User: The target is an Acidobacteriota protein, Activator of Hsp90 ATPase homologue 1/2-like C-terminal domain-containing protein.

Its sequence, possibly a single domain, is: MREFVHSLLIKAPPAAVLEAFFDAEALATWWDVSRSVCVPRPFGSFAVEWEPTEWRDDLLGRLGGVFHGTVVEFTPGREFFVADLYWQPPDGDSIGPMALEARCSQELAGTLLHVRQSGHDEANQRWTRYYDVMSNGWITALHGLKKYLEHRG

The starting minibinder, 89 residues long, is: MSEKQLIARELRKEFKKFIRENIRKPNDEEIIEILKKVLGEKYVEGLKILSVEEADKFALFELRKEGNEVYKIFTGESKGEVKIPLKKQ

The two are predicted to dock like this:
Amino acid sequence: MREFVHSLLIKAPPAAVLEAFFDAEALATWWDVSRSVCVPRPFGSFAVEWEPTEWRDDLLGRLGGVFHGTVVEFTPGREFFVADLYWQPPDGDSIGPMALEARCSQELAGTLLHVRQSGHDEANQRWTRYYDVMSNGWITALHGLKKYLEHRG
Amino acid sequence: MSEKQLIARELRKEFKKFIRENIRKPNDEEIIEILKKVLGEKYVEGLKILSVEEADKFALFELRKEGNEVYKIFTGESKGEVKIPLKKQ
């Protein structure tokens, strides 16, 4: 099973950090989401959509599309876990199932956020390319989240 | 805690556990396995819950005895009652 983990310190309350993954205005701002349906409770939907890119990846086609899954757990200020998670690209077959987990721990300087995305099929070139792209994309996205949360208040 | 509340809690617990461990929803056969685990002797052949979303929507249910028959009554958020018989003891 392939996974990647990113950690980032954010000077914002833990509850606000996790809520930003489920709030439509936040998602549109920090993650450039064009549409979303996100319900922060067990068995709620987690669905976000991006506009297709102007360019194409050789294996994945255009990026963007729909990321959709099922919330397994949402505990305000502590964690959420989304599974049955699929990426439906603008071009080609979906990739999944995957899991997305976020955990917060309180530090003296702020909230330490851990984001873990996991799935499998390491023998699949398309999945391997997807995880490389997403691992790099999360770095940029989380810095955007940090900027968004630290400059709101 | 009522028997209904305990069963609902255990069903949710088992469905969440399955999805966390397998990162996907259970199929129909796996749903039946979970129902058998939670209900034990109260499980009735032919009991139908079509999906995890439907199971969660109907996780709050009531056991009702009508004569010698025992039924599981789902009162889902917006769908009214759904009556499913349970095998008698």

Where do they meet?

Expert: All structures and binding changes here are computed predictions, not measurements. The binder lays its first helix and the following loop across the target's strands and nearby loops. From that helix, Phe15 meets target Phe43, Lys16 and Ile19 rest on target Val72, and Arg20 lies against target Phe81. Lys16 also forms a salt bridge with target Glu73.

In the binder's loop, Ile23 nestles against target Pro97, Met98 and Ala99, while its backbone hydrogen-bonds to that of target Asp84. Arg24 touches target Pro97, and Lys25 meets target Thr70 and pairs with Asp84. Val52, in the binder's first strand, also reaches target Phe43.

User: How do p.Lys16Arg, p.Ile23Phe and p.Asp56Pro together affect recognition of the target?

Expert: Recognition is predicted to suffer. The binder can no longer be placed reliably, so its new contacts are unknown. Arginine keeps the charge at 16, but phenylalanine may be too bulky for Ile23's niche, and proline constrains a loop position that had no stable target contact. Any of these mutations could be responsible.

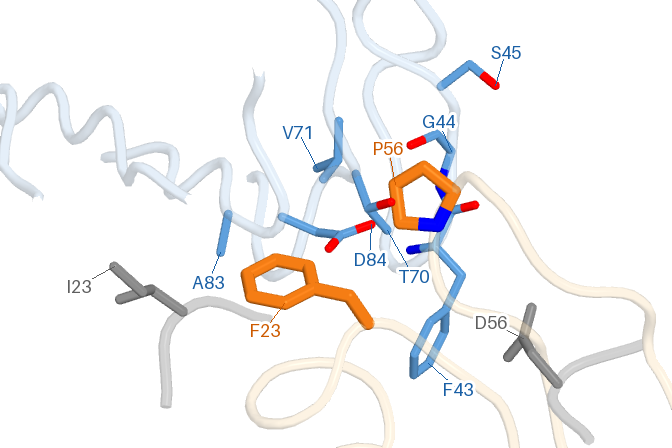
Mutations p.Ile23Phe and p.Asp56Pro are overlaid on the earlier pose near target Phe43, Thr70 and Asp84, with old side chains gray, new ones orange and target residues blue. These views use one predicted model apiece and draw its polar contacts as dashes; a bond that most other predictions lack is treated as absent in the text.

User: Is p.Ala55Thr likely to reinforce the interaction?

Expert: No, the prediction leaves it about as it is. Ala55, in the binder's first strand, has no lasting contact, and threonine only grazes target Phe43. Binder Asp56 gains a salt bridge with target Arg41, without evident benefit. The start remains the best design so far.

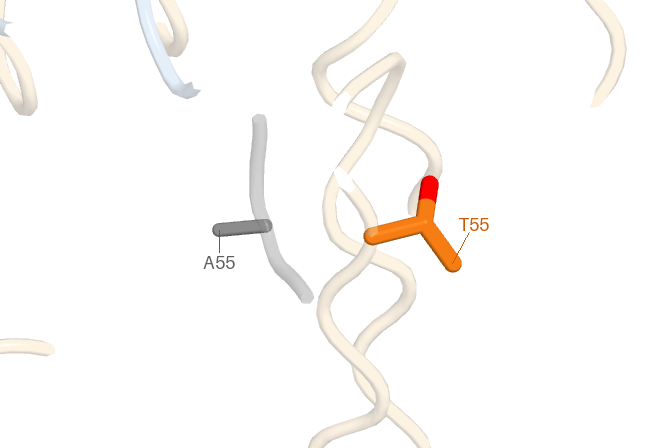
Mutation p.Ala55Thr is shown with the old binder overlaid on the new pose and no target residue close enough to draw.

User: Is p.Lys16His a gain or a loss for binding?

Expert: A predicted loss. Lysine lies along target Val72 and offers a positive charge to Glu73. Histidine is shorter and mostly neutral, so it may do neither job well, and the variant has no dependable docking position.

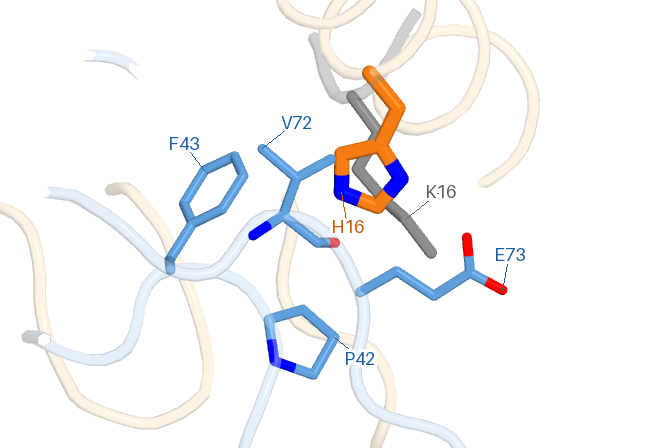
Mutation p.Lys16His appears beside target Pro42, Phe43, Val72 and Glu73.

User: Might the p.Lys25Leu variant bind more poorly?

Expert: Yes, poorer binding is expected. Leucine cannot reproduce this loop lysine's salt bridge with target Asp84, and the binder's placement becomes uncertain. That suggests the polar patch at target Thr70 and Asp84 suits a charged partner better than a greasy one.

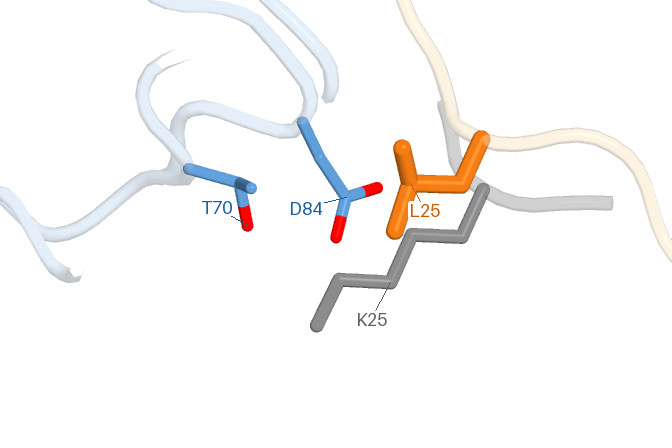
Mutation p.Lys25Leu appears with target Thr70 and Asp84.

User: Characterise the binding outcome of p.Lys16Phe.

Expert: Impaired binding is predicted. The charge that paired with target Glu73 is gone, and no trustworthy arrangement emerges. Together with histidine, this hints that a rigid ring fits badly beside target Val72.

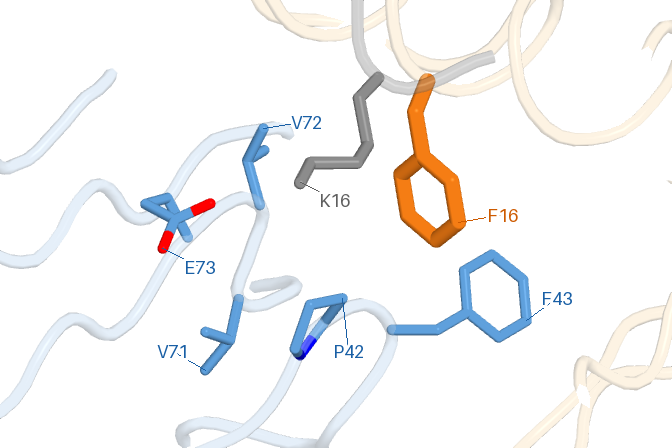
Mutation p.Lys16Phe is drawn near target Pro42, Phe43, Val72 and Glu73.

User: What do p.Arg20Val, p.Ile23Met and p.Lys25Arg do to recognition?

Expert: Modelled recognition suffers. Valine has less reach than arginine toward target Phe81, methionine is floppier than isoleucine, and arginine reshapes the charged group facing target Asp84. With the complex unresolved, this trial cannot separate those possibilities.

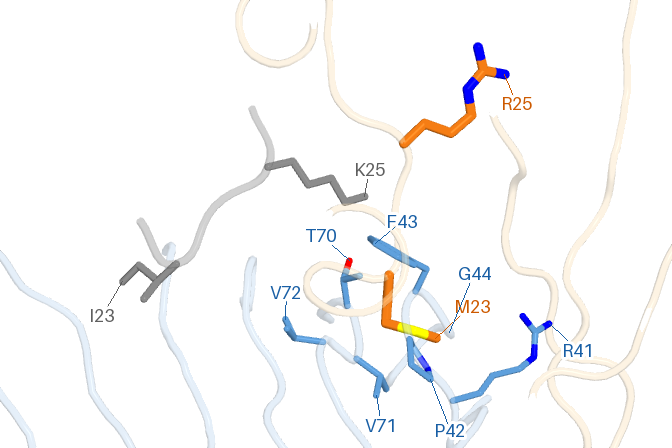
Mutations p.Ile23Met and p.Lys25Arg are overlaid on the earlier pose near target Phe43, Thr70 and Val72.

User: Are p.Lys16Gln, p.Ile23Asn and p.Glu53Ile likely to strengthen the interaction?

Expert: No, they are expected to undermine it. Glutamine removes the charge facing target Glu73, and asparagine brings a polar group to the hydrophobic patch around target Met98. Binder Glu53, in the first strand, had no regular partner. The new contacts are unclear, so blame stays unassigned.

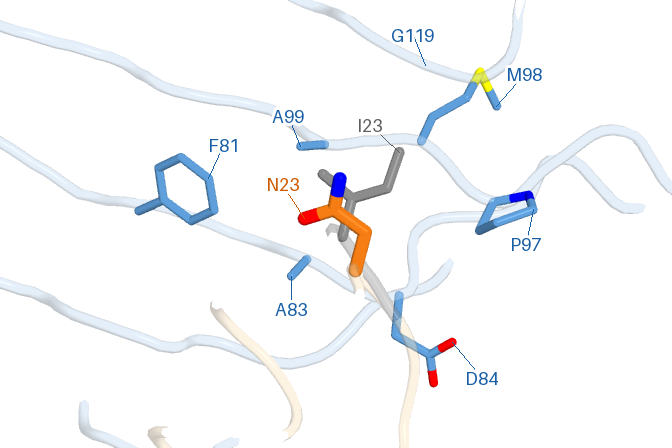
Mutation p.Ile23Asn is shown among target Asp84, Pro97, Met98 and Ala99.

User: Do p.Arg20Tyr, p.Ile23Phe and p.Arg24Lys amount to a gain or a loss?

Expert: A loss, by the prediction. The original residues cover target Phe81 and the stretch from Pro97 to Ala99. Two added rings might crowd that surface, but the variant's position is too doubtful to tell.

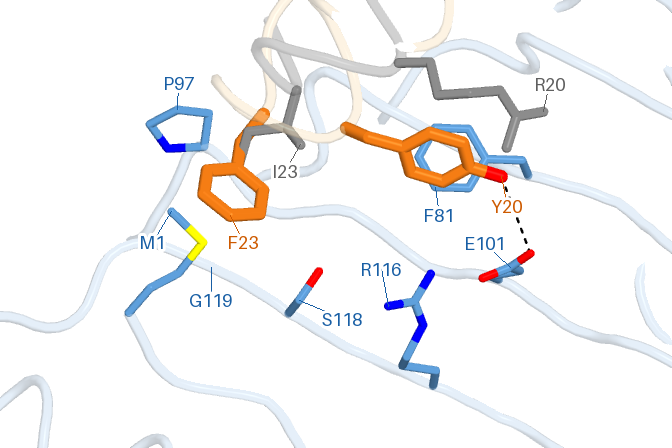
Mutations p.Ile23Phe and p.Arg20Tyr appear near target Phe81, Pro97 and Glu101.

User: Might p.Lys16Arg, p.Ile19Val and p.Asp56Glu weaken binding?

Expert: Yes, weaker binding is expected. Each mutation keeps its residue's chemical class, yet no convincing complex results. Valine may offer target Val72 too little surface, or arginine may sit awkwardly by target Glu73; neither is tested alone.

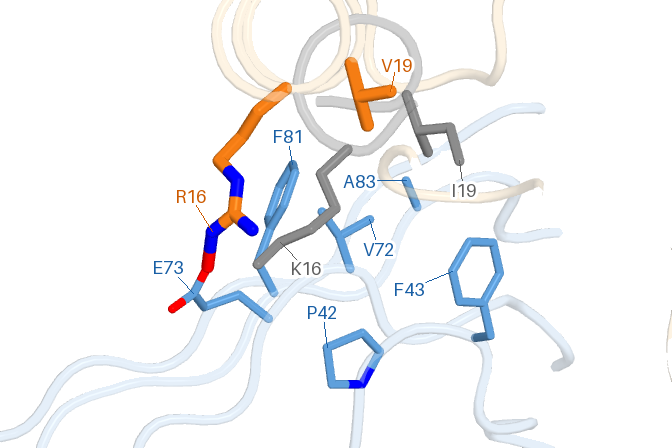
Mutations p.Lys16Arg and p.Ile19Val are drawn with target Phe43, Val72, Glu73 and Phe81.

User: Describe the binding outcome of p.Arg20Trp.

Expert: Computed binding is impaired. Arg20 lies against target Phe81, whereas the tryptophan variant finds no clear seat. The site may prefer a flexible, positively charged chain to a broad ring.

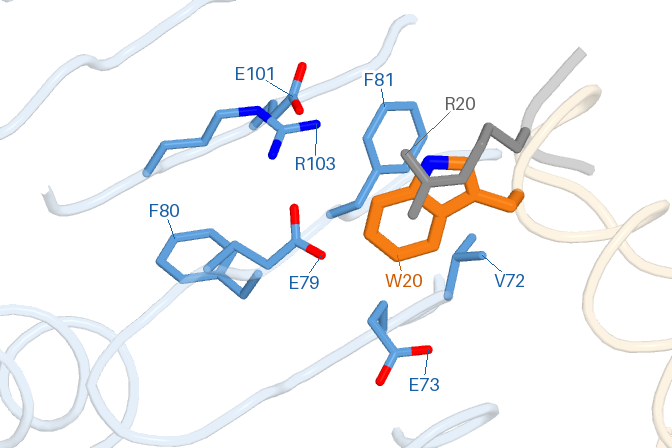
Mutation p.Arg20Trp is overlaid on the earlier pose near target Phe81, Glu101 and Arg103.

User: How does recognition respond to p.Arg20Gln, p.Ile23Lys and p.Asp56Val?

Expert: It is predicted to suffer. Glutamine shortens the chain facing target Phe81, lysine puts a charge at Ile23's hydrophobic contact, and valine removes a loop charge. These are only candidate causes, since the bound geometry is uncertain.

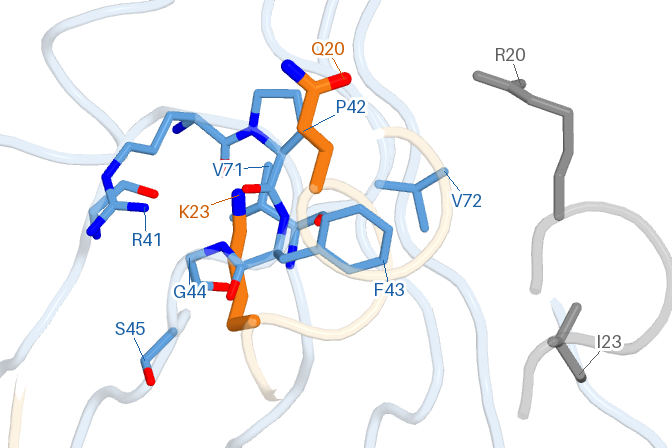
Mutations p.Ile23Lys and p.Arg20Gln are overlaid on the earlier pose near target Arg41, Phe43 and Val72.

User: Are p.Lys16Phe, p.Arg20Trp and p.Lys25His likely to reinforce the interaction?

Expert: No, the modelled interaction is undermined, with no reliable placement. The first two mutations each fare worse alone, and histidine probably pairs less well than lysine with target Asp84. The start is still the best design so far.

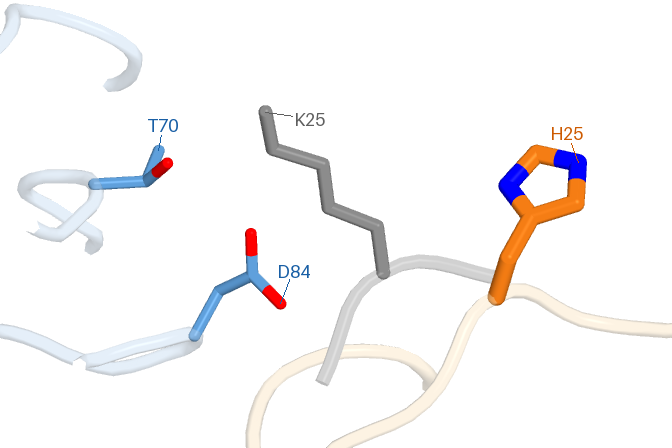
Mutation p.Lys25His is overlaid on the earlier pose beside target Thr70 and Asp84.

User: Would you call p.Lys16Leu a gain or a loss?

Expert: A large predicted gain. Leucine gives up the salt bridge with target Glu73, keeps the contact with Val72, and adds Pro42 and Phe43. Its branched, nonpolar side chain seems to suit this hydrophobic corner. Since phenylalanine and histidine both fare worse than lysine, shape probably matters alongside greasiness. This variant becomes the best design so far.

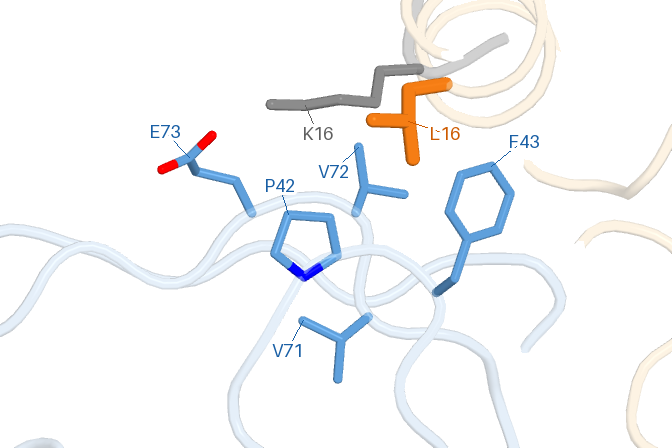
Mutation p.Lys16Leu is shown with target Pro42, Phe43, Val72 and Glu73.

User: With Leu16 carried forward, might p.Ala55Thr make binding poorer?

Expert: No, predicted binding is similar. Neither alanine nor threonine holds a steady target contact in this trial, and the mutation is not kept.

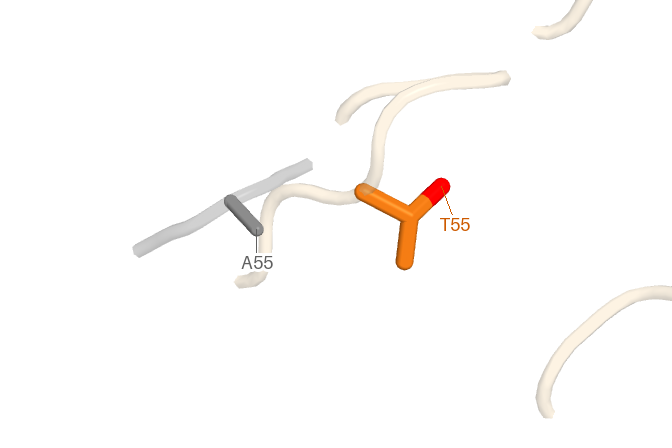
Mutation p.Ala55Thr appears with the old binder superimposed on the new pose and no target residue within drawing range.

User: Characterise the outcome of adding p.Glu54Tyr, p.Ala55Thr and p.Phe58Gly to the Leu16 design.

Expert: Greatly improved binding is predicted, and all three are kept. In the binder's first strand, Glu54 had no stable partner, whereas tyrosine lies against target Phe43. Thr55 only brushes that ring, as does position 58 in the second strand, before and after mutation. Binder Asp56 gains a backbone hydrogen bond to target Arg41. The aromatic contact is a plausible contributor, but no trial isolates Tyr54 or Gly58, and Thr55 alone changes little.

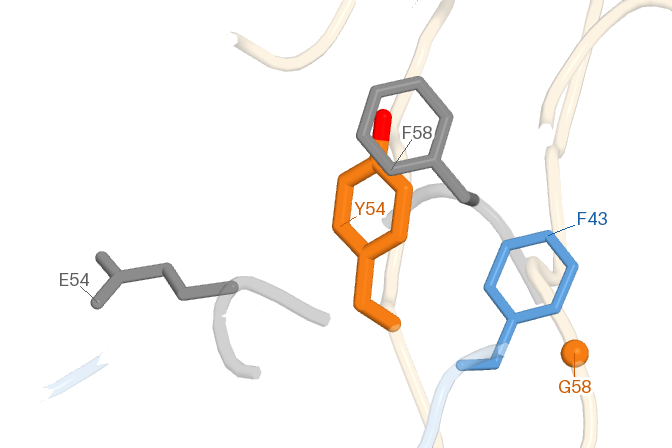
Mutations p.Glu54Tyr and p.Phe58Gly appear by target Phe43, with the old binder overlaid on the new pose.

User: Which design is best overall?

Expert: The one carrying p.Lys16Leu, p.Glu54Tyr, p.Ala55Thr and p.Phe58Gly. It is predicted to bind far better than the start, with a confidently modelled interface.

Its sequence is: MSEKQLIARELRKEFLKFIRENIRKPNDEEIIEILKKVLGEKYVEGLKILSVEYTDKGALFELRKEGNEVYKIFTGESKGEVKIPLKKQ

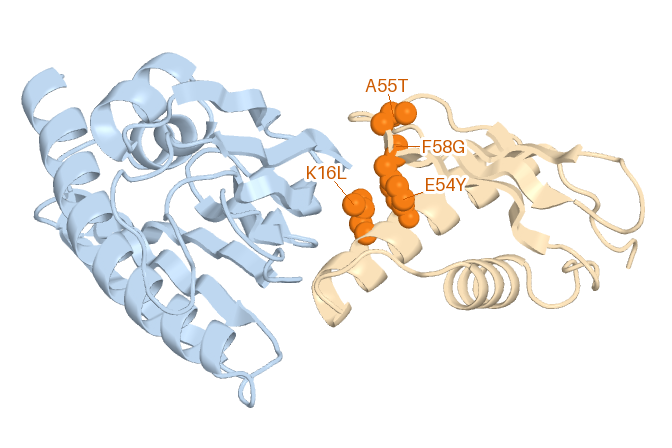
The whole complex shows the target in pale blue and the binder in pale orange, with side chains that differ from the start as orange spheres.

User: What does this target want from a binder?

Expert: The predictions favor nonpolar cover for target Phe43, which binder Arg12, Phe15, Leu16 and Tyr54 all touch. Leucine is the best-supported choice at 16, where it also reaches target Pro42. Binder Ile19 covers target Val72, and Asp56 adds the backbone hydrogen bond to target Arg41.

Position 20 appears to want a long, positive side chain: arginine lies along target Val72 and Phe81 and pairs with Glu101, though target Arg103 puts a like charge nearby. In the binder's loop, the predictions favor keeping aliphatic Ile23 against target Pro97 to Ala99, Arg24 against Pro97, and positive Lys25 bonded to target Thr70 and Asp84.

They argue against histidine or phenylalanine at 16, tryptophan at 20 and leucine at 25. Replacing Ile23 also looks risky, although every such trial includes other mutations.